User: The target is a ricin B lectin domain-containing protein from Mucorineae.

Target sequence: MFDKSEKFPDGWFFIKNHSNGYVLMVDNESQEVGSPVVLSSLRTKDYSAQLWRYDPSGYLVNKKSGQVMDVAKGNAKAGVDIVQQILSKDVKEENNYQKFGLSPHGHIYLINKSNLVLGIKESFFARREGLHVHLQLIDKRHLDKKEQRWDFVLPVIKEKTEPAKRSISTFSNTSNSKLSAVAQIKEDGKLQL

Starting minibinder: MEGEIRGVAESEEKAKAYADNLAELLYRLEPNARYRIPIEQTRLPDGRIRFRLRYWEEPRRRR

This is the structural model for those sequences.
Amino acid sequence: MFDKSEKFPDGWFFIKNHSNGYVLMVDNESQEVGSPVVLSSLRTKDYSAQLWRYDPSGYLVNKKSGQVMDVAKGNAKAGVDIVQQILSKDVKEENNYQKFGLSPHGHIYLINKSNLVLGIKESFFARREGLHVHLQLIDKRHLDKKEQRWDFVLPVIKEKTEPAKRSISTFSNTSNSKLSAVAQIKEDGKLQL
Amino acid sequence: MEGEIRGVAESEEKAKAYADNLAELLYRLEPNARYRIPIEQTRLPDGRIRFRLRYWEEPRRRR
């Protein structure tokens, strides 16, 4: 149980493993419900399957598939694979294992069983590409265990404004407001024509 | 955003619920976007439903 939660970044982000620098992706960019979440090398383009966004209700959404991070077979215990799944609304809340939190130490924990965190098991002989991500019991005596820690990387690198110098500048800026898309979501496009 | 989801549901009602849940999630992420979400369903021999959900954002100008 964590005393404090940390905020996930706003918008879309990569979720990078602290141990090896590989990022979370749905295996083979699969569109199938239940496909595993795996590690993959960070891409510089065509990376929508490697992008996630946090919904304030606790869901981590994959940009390419529109599915959320979940626990395989609804079985929230150590060793169980992480998968993608369609958002589930008709399950009992105590069995909702699609909600995740972030610790100040970079652990991504299952809200309804917060001693379980995302991790990997590296092997000398196993490739990192395609390595399955699974639930692990958090090691509270070793909170710096890199296999259980994740870093967040934005797809757009913020451009530096100026070097760190002993200068103080004030400026007024003109922000261009961006048009928001005005839309209504509809099932089945026959009516949305 | 745009994409596709494939899977098997226990019934047609469950497959439609998946489409509704996807629509709700997309709306929460992008409240001002419009999405088209057609669903295709095929009944399997054991009675379950194989489904395919496609989704994409429609342009601001509607047809």

Advisor: All structures and binding effects described here are predicted, not measured.

User: What does p.Asn21Arg do to the binder in round 1?

Advisor: Asn21, in the binder's helix, hydrogen-bonds to the backbone of target Leu87 and rests against Leu87 and Lys89. The substitution is predicted to diminish binding. No reliable pose emerges, leaving the reason unclear.

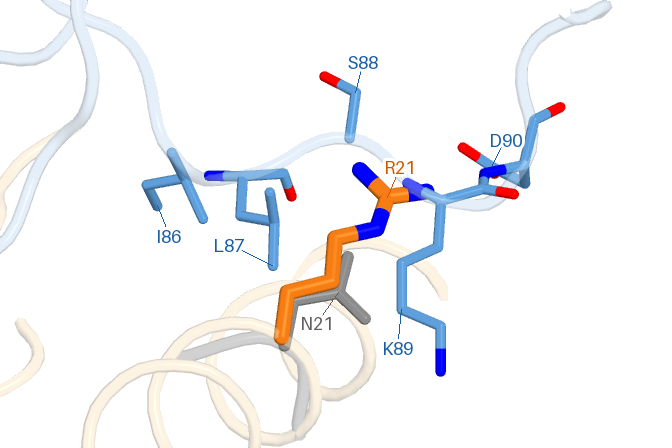
Binder p.Asn21Arg is overlaid on the parent pose near target Leu87 and Lys89, with the old side chain gray, the new one orange and target residues blue. The close-ups each come from a single predicted structure, whose polar contacts are dashed; a bond that most other predictions lack is treated as absent in the text.

User: What about p.Gln41Met in round 2?

Advisor: Gln41, in the binder's second strand, has no lasting target contact. Predicted binding is essentially unchanged. Methionine finds no partner either, although the pose shifts and binder Arg6 stops packing against target Gln31.

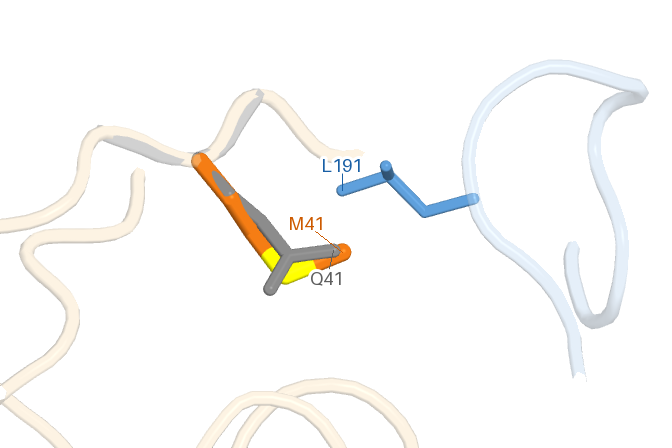
Binder p.Gln41Met is shown with target Leu191.

User: And p.Arg60Tyr in round 3?

Advisor: Binder loop residue Arg60 has no regular partner on the target. The calculation is indifferent to the change. In a shifted pose, tyrosine only grazes target Ser180, probably too lightly to matter.

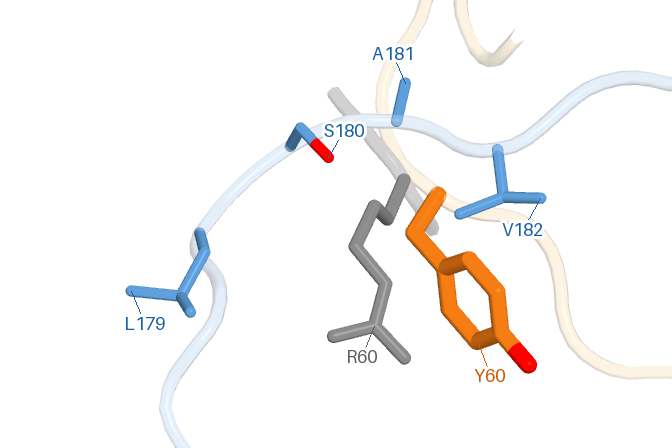
Binder p.Arg60Tyr appears near target Ser180.

User: How does round 4 go, with p.Arg6Met and p.Arg28Ile?

Advisor: Arg6, in the binder's first strand, pairs its backbone with target Gln31 and Val33 and forms a salt bridge with Glu32. Binder helix residue Arg28 bridges to target Asp55. The pair is computed to be unfavorable. No dependable pose results. Removing both positive charges may be responsible, but their effects cannot be separated.

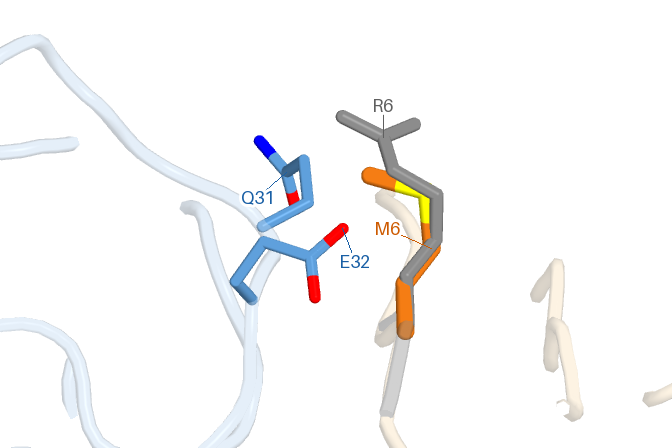
Binder p.Arg6Met is overlaid on the parent pose beside target Gln31 and Glu32.

User: What happens with p.Ile37Asp in round 5?

Advisor: Ile37, in the binder's second strand, brushes target Ile185. The variant is a poorer predicted binder. Its placement is uncertain, but a carboxylate plausibly suits that hydrophobic neighbor badly.

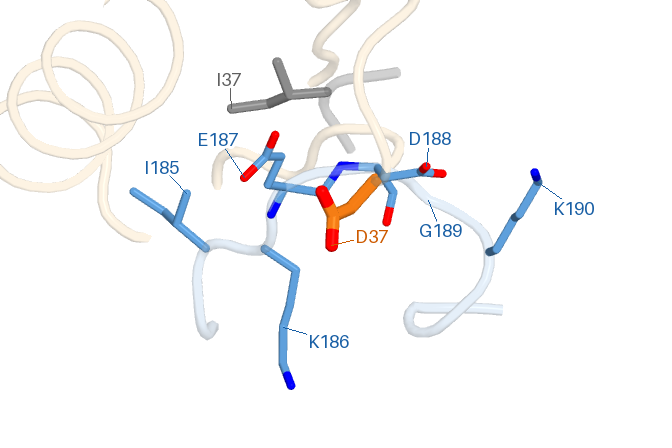
Binder p.Ile37Asp is overlaid on the parent pose near target Ile185 and Glu187.

User: And round 6, p.Arg63Leu?

Advisor: Arg63 ends the binder and makes no persistent contact. The substitution is computed to be neutral. The pose moves, but leucine also stays unengaged.

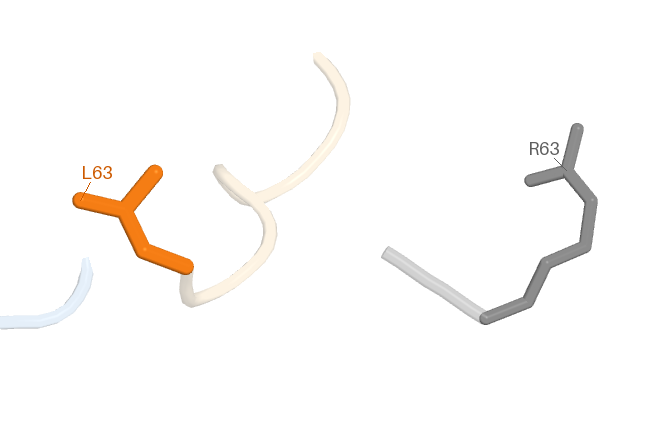
Binder p.Arg63Leu is shown with no target residue nearby.

User: What does p.Ile5Thr do in round 7?

Advisor: Ile5, in the binder's first strand, lies against target Gln67 and Ile86. The substitution is predicted to boost binding and enters the parent sequence. Threonine gives up Ile86 but keeps its packing with Gln67 and hydrogen-bonds to it, suggesting that a small polar side chain suits this amide. As the pose adjusts, binder Arg6 trades packing for a hydrogen bond with target Gln31, and binder Leu22 and Tyr55 settle against target Gly66.

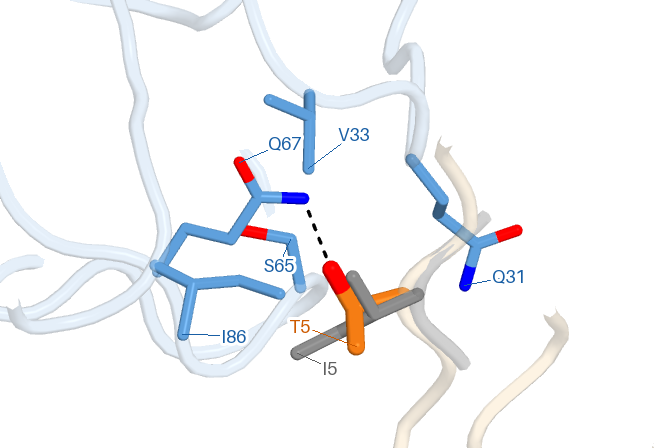
Binder p.Ile5Thr is shown with target Gln67 and Ile86.

User: How about p.Gly7Met in round 8?

Advisor: Gly7, on the same binder strand, lightly touches target Glu32 and Val33. Methionine is strongly disfavored by the calculation. The variant cannot be placed reliably; a long side chain may crowd the neighboring backbone pairing.

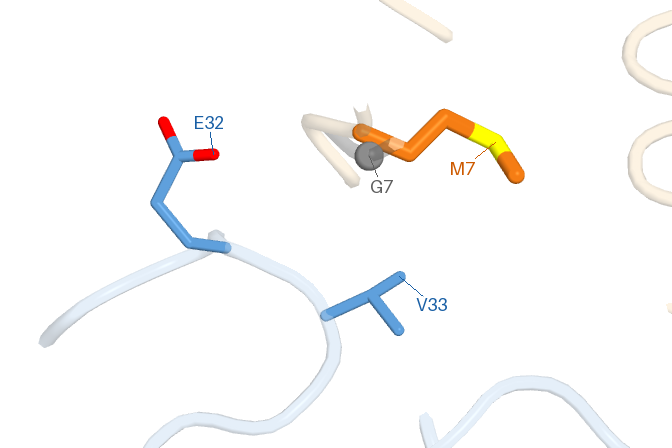
Binder p.Gly7Met appears beside target Glu32 and Val33.

User: Round 9 combines p.Met1Glu and p.Arg54Trp. What follows?

Advisor: Binder Met1 nestles against target Trp12 and Lys63, while Arg54, in the binder's third strand, has no stable contact. The pair is predicted to destabilize the complex greatly. No trustworthy pose remains. Losing hydrophobic packing at Trp12 could contribute, but so could the new tryptophan.

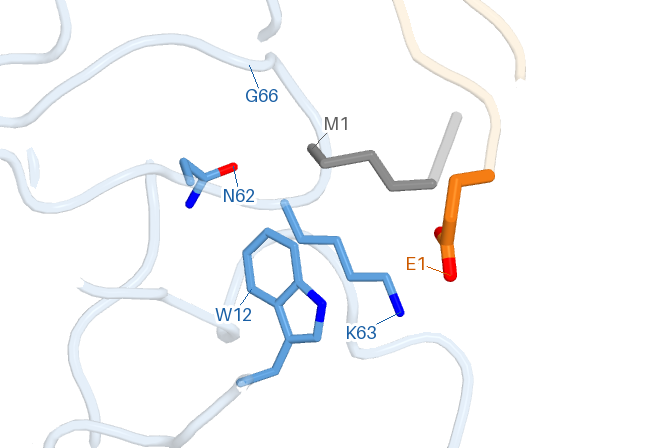
Binder p.Met1Glu is overlaid on the parent pose near target Trp12 and Lys63.

User: And p.Glu30Arg with p.Ile37Leu in round 10?

Advisor: Binder loop residue Glu30 skims target Trp12 and Arg53, while binder Ile37 has no lasting contact in this parent sequence. The combination is computed to be unfavorable. The pose shifts, and neither new residue engages the target. Arginine may be repelled by Arg53, though neither substitution is tested alone.

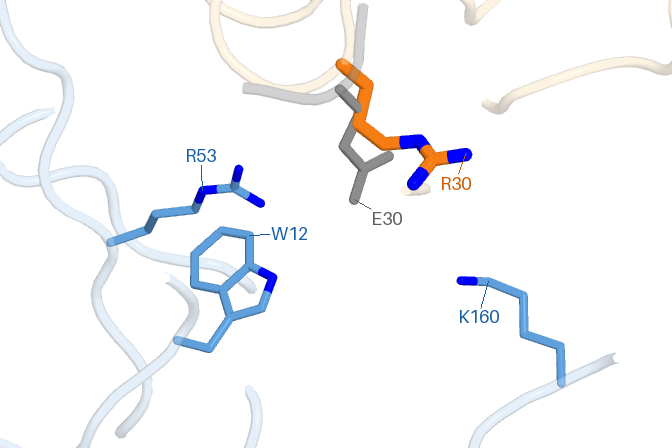
Binder p.Glu30Arg is shown with target Trp12 and Arg53.

User: What comes of p.Tyr55Trp in round 11?

Advisor: Tyr55, in the binder's third strand, hydrogen-bonds to the target backbone from Lys63 through Gly66 and leans on Ser65 and Gly66. The variant is a better predicted binder and becomes the parent sequence. In a shifted pose, tryptophan keeps the packing without those hydrogen bonds, and binder Met1 leaves target Lys63. A broader ring may cover this surface better, but the contacts alone do not explain the gain.

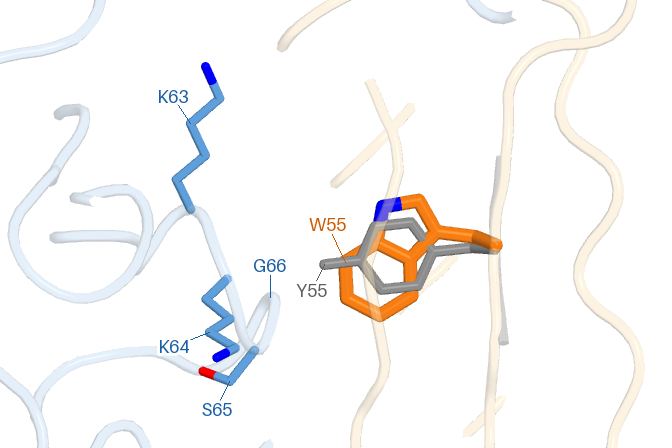
Binder p.Tyr55Trp appears beside target Lys63 through Gly66.

User: And p.Glu58Ile in round 12?

Advisor: Binder loop residue Glu58 lacks a consistent target contact. Predicted binding stays about level. Isoleucine likewise finds nothing to hold, despite a shift in pose.

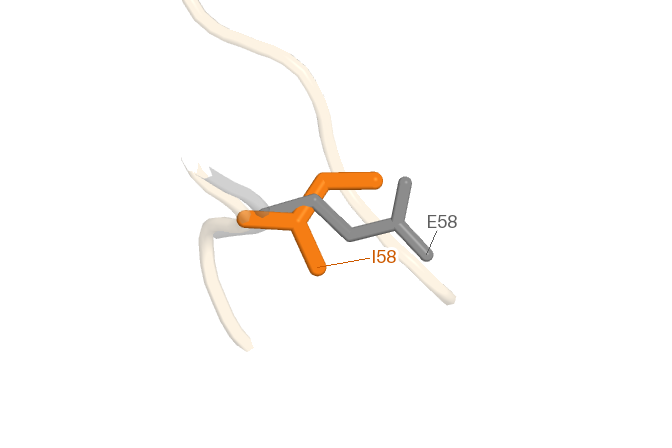
Binder p.Glu58Ile is drawn with no target residue in range.

User: How do p.Glu24Ile and p.Pro38Lys fare in round 13?

Advisor: Binder helix residue Glu24 forms a salt bridge with target Lys89, while Pro38, in the binder's second strand, has no steady partner. Together they are predicted to diminish binding sharply. There is no reliable pose to inspect. The lost charge pair is a plausible cause, but the added lysine may also matter.

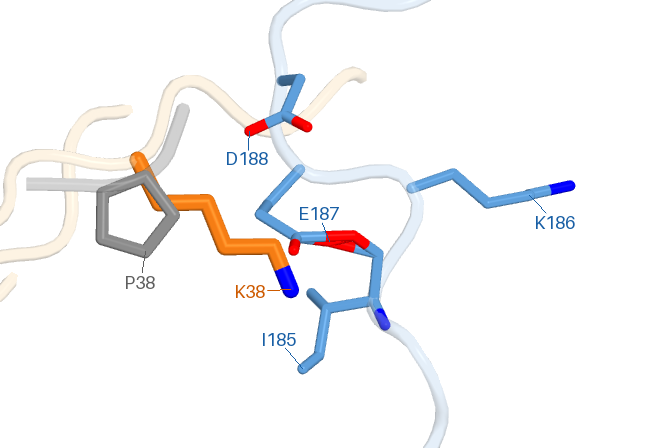
Binder p.Pro38Lys is overlaid on the parent pose near target Ile185 and Lys186.

User: What about p.Asp20Arg in round 14?

Advisor: Asp20, in the binder's helix, does not regularly touch the target. The charge reversal makes little computed difference. Arginine stays free too. In the shifted pose, binder Lys14 bridges to target Asp90 while binder Arg28 nears the like-charged target Lys89, effects that may cancel.

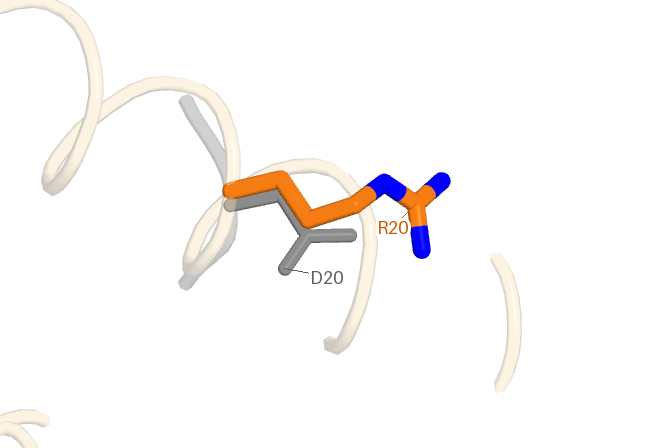
Binder p.Asp20Arg is shown without any nearby target residue.

User: And round 15, p.Glu24Pro?

Advisor: Binder Glu24 still pairs with target Lys89. This variant is a far poorer predicted binder. The pose shifts, and proline makes no lasting contact. Both replacements at this position remove the salt bridge, suggesting that it matters, although proline may also distort the helix.

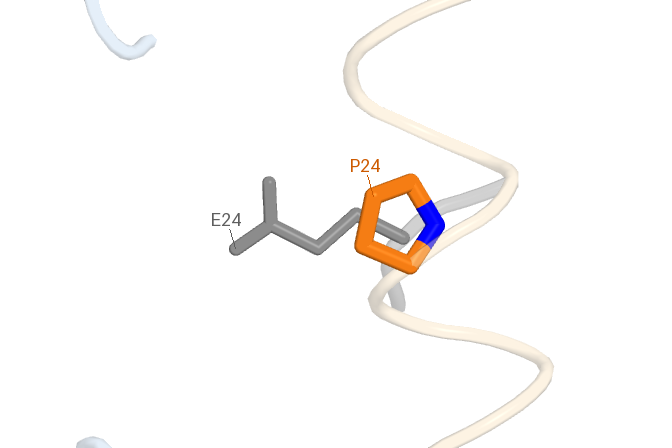
Binder p.Glu24Pro appears with no target residue close enough to draw.

User: What does p.Glu40Met do in round 16?

Advisor: Glu40, in the binder's second strand, has no persistent target partner. Predicted binding is much the same. Methionine gains none, and the shifted pose adds the bridge from binder Lys14 to target Asp90 without evident benefit.

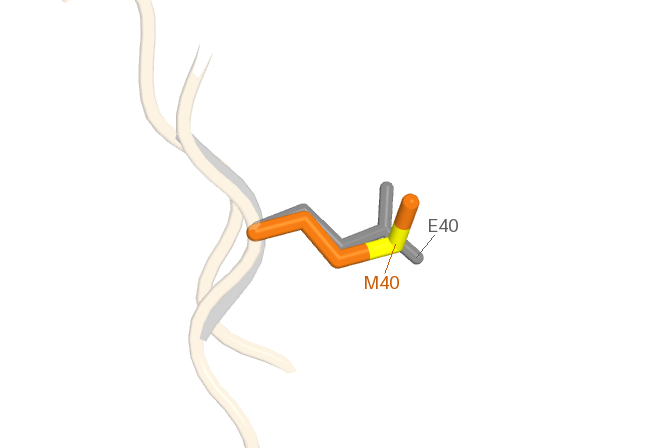
Binder p.Glu40Met is shown with no target residue in reach.

User: Round 17 pairs p.Asn21Arg with p.Pro38Glu. What happens?

Advisor: Binder Asn21 hydrogen-bonds to the backbone of target Leu87 and rests against Leu87 and Lys89, while binder Pro38 remains unengaged. The pair is predicted to stabilize the complex, and both join the parent sequence. In an adjusted pose, arginine preserves asparagine's contacts and glutamate lies against target Val182. Removing proline may help the strand pair with the target. However, p.Asn21Arg alone is disfavored in an earlier parent sequence and p.Pro38Glu is never isolated, so neither can take the credit.

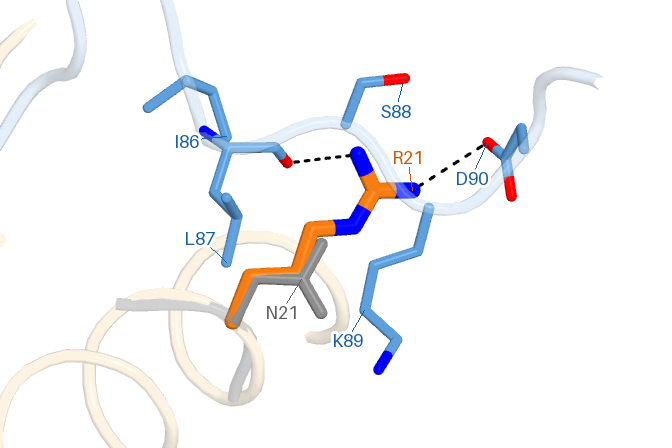
Binder p.Asn21Arg is shown with target Leu87 and Lys89.

User: And p.Ile39Leu in round 18?

Advisor: Ile39, in the binder's second strand, shares a backbone hydrogen bond with target Ala181. The substitution is computed to be roughly neutral and is not kept. The pose shifts, that bond disappears and leucine just grazes target Ser180, so this single bond may be dispensable.

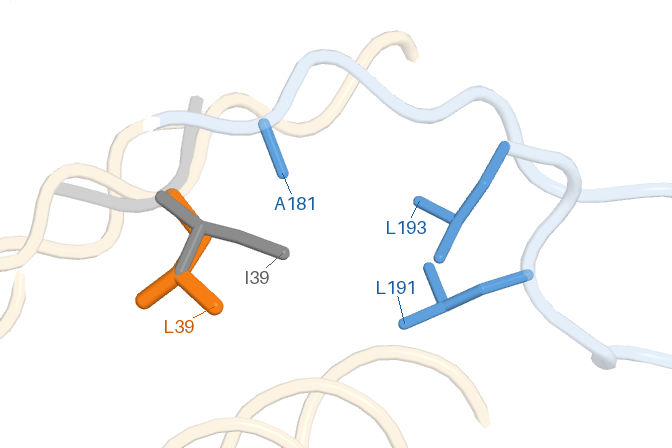
Binder p.Ile39Leu appears near target Ala181 and Leu191.

User: Which design comes out best?

Advisor: It is the one carrying p.Ile5Thr, p.Asn21Arg, p.Pro38Glu and p.Tyr55Trp, a far better predicted binder than the starting design, with a confidently modelled interface.

Best sequence: MEGETRGVAESEEKAKAYADRLAELLYRLEPNARYRIEIEQTRLPDGRIRFRLRWWEEPRRRR

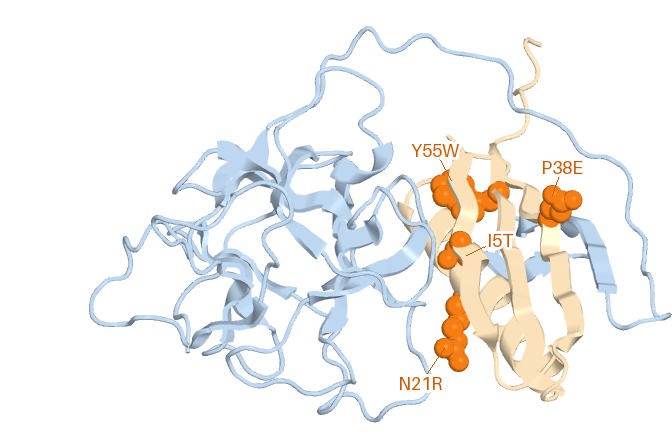
The whole complex shows the target in pale blue and the binder in pale orange, with changed side chains as orange spheres.

User: What does this target want from a binder?

Advisor: In the binder's first strand, the predictions favor a small polar Thr5 at target Gln67, a positive Arg6 at target Glu32, and glycine over a bulky residue at position 7. Nearby, they favor a broad aromatic Trp55 over target Gly66, and the best design retains hydrophobic Met1 against target Trp12.

Along the helix and following loop, the predictions favor complementary charges: binder Glu24, Arg28 and Glu30 meet target Lys89, Asp55 and Arg53, respectively. Binder Arg21 holds the backbone of target Leu87. Hydrophobic packing comes from binder Tyr18 and Phe51 on target Ile86, and binder Leu25 and Leu29 on target Val61.

In the best model, the binder's second strand pairs its backbone with target Leu179 through Ile185, placing binder Ile37 against target Ile185 and Leu191, and binder Glu38 against target Val182.

The calculations argue against aspartate at binder position 37, proline at 24, and combinations that strip away the interface's charge pairs. The substitutions tried at binder positions 20, 39, 40, 41, 58, 60 and 63 leave predicted binding about the same.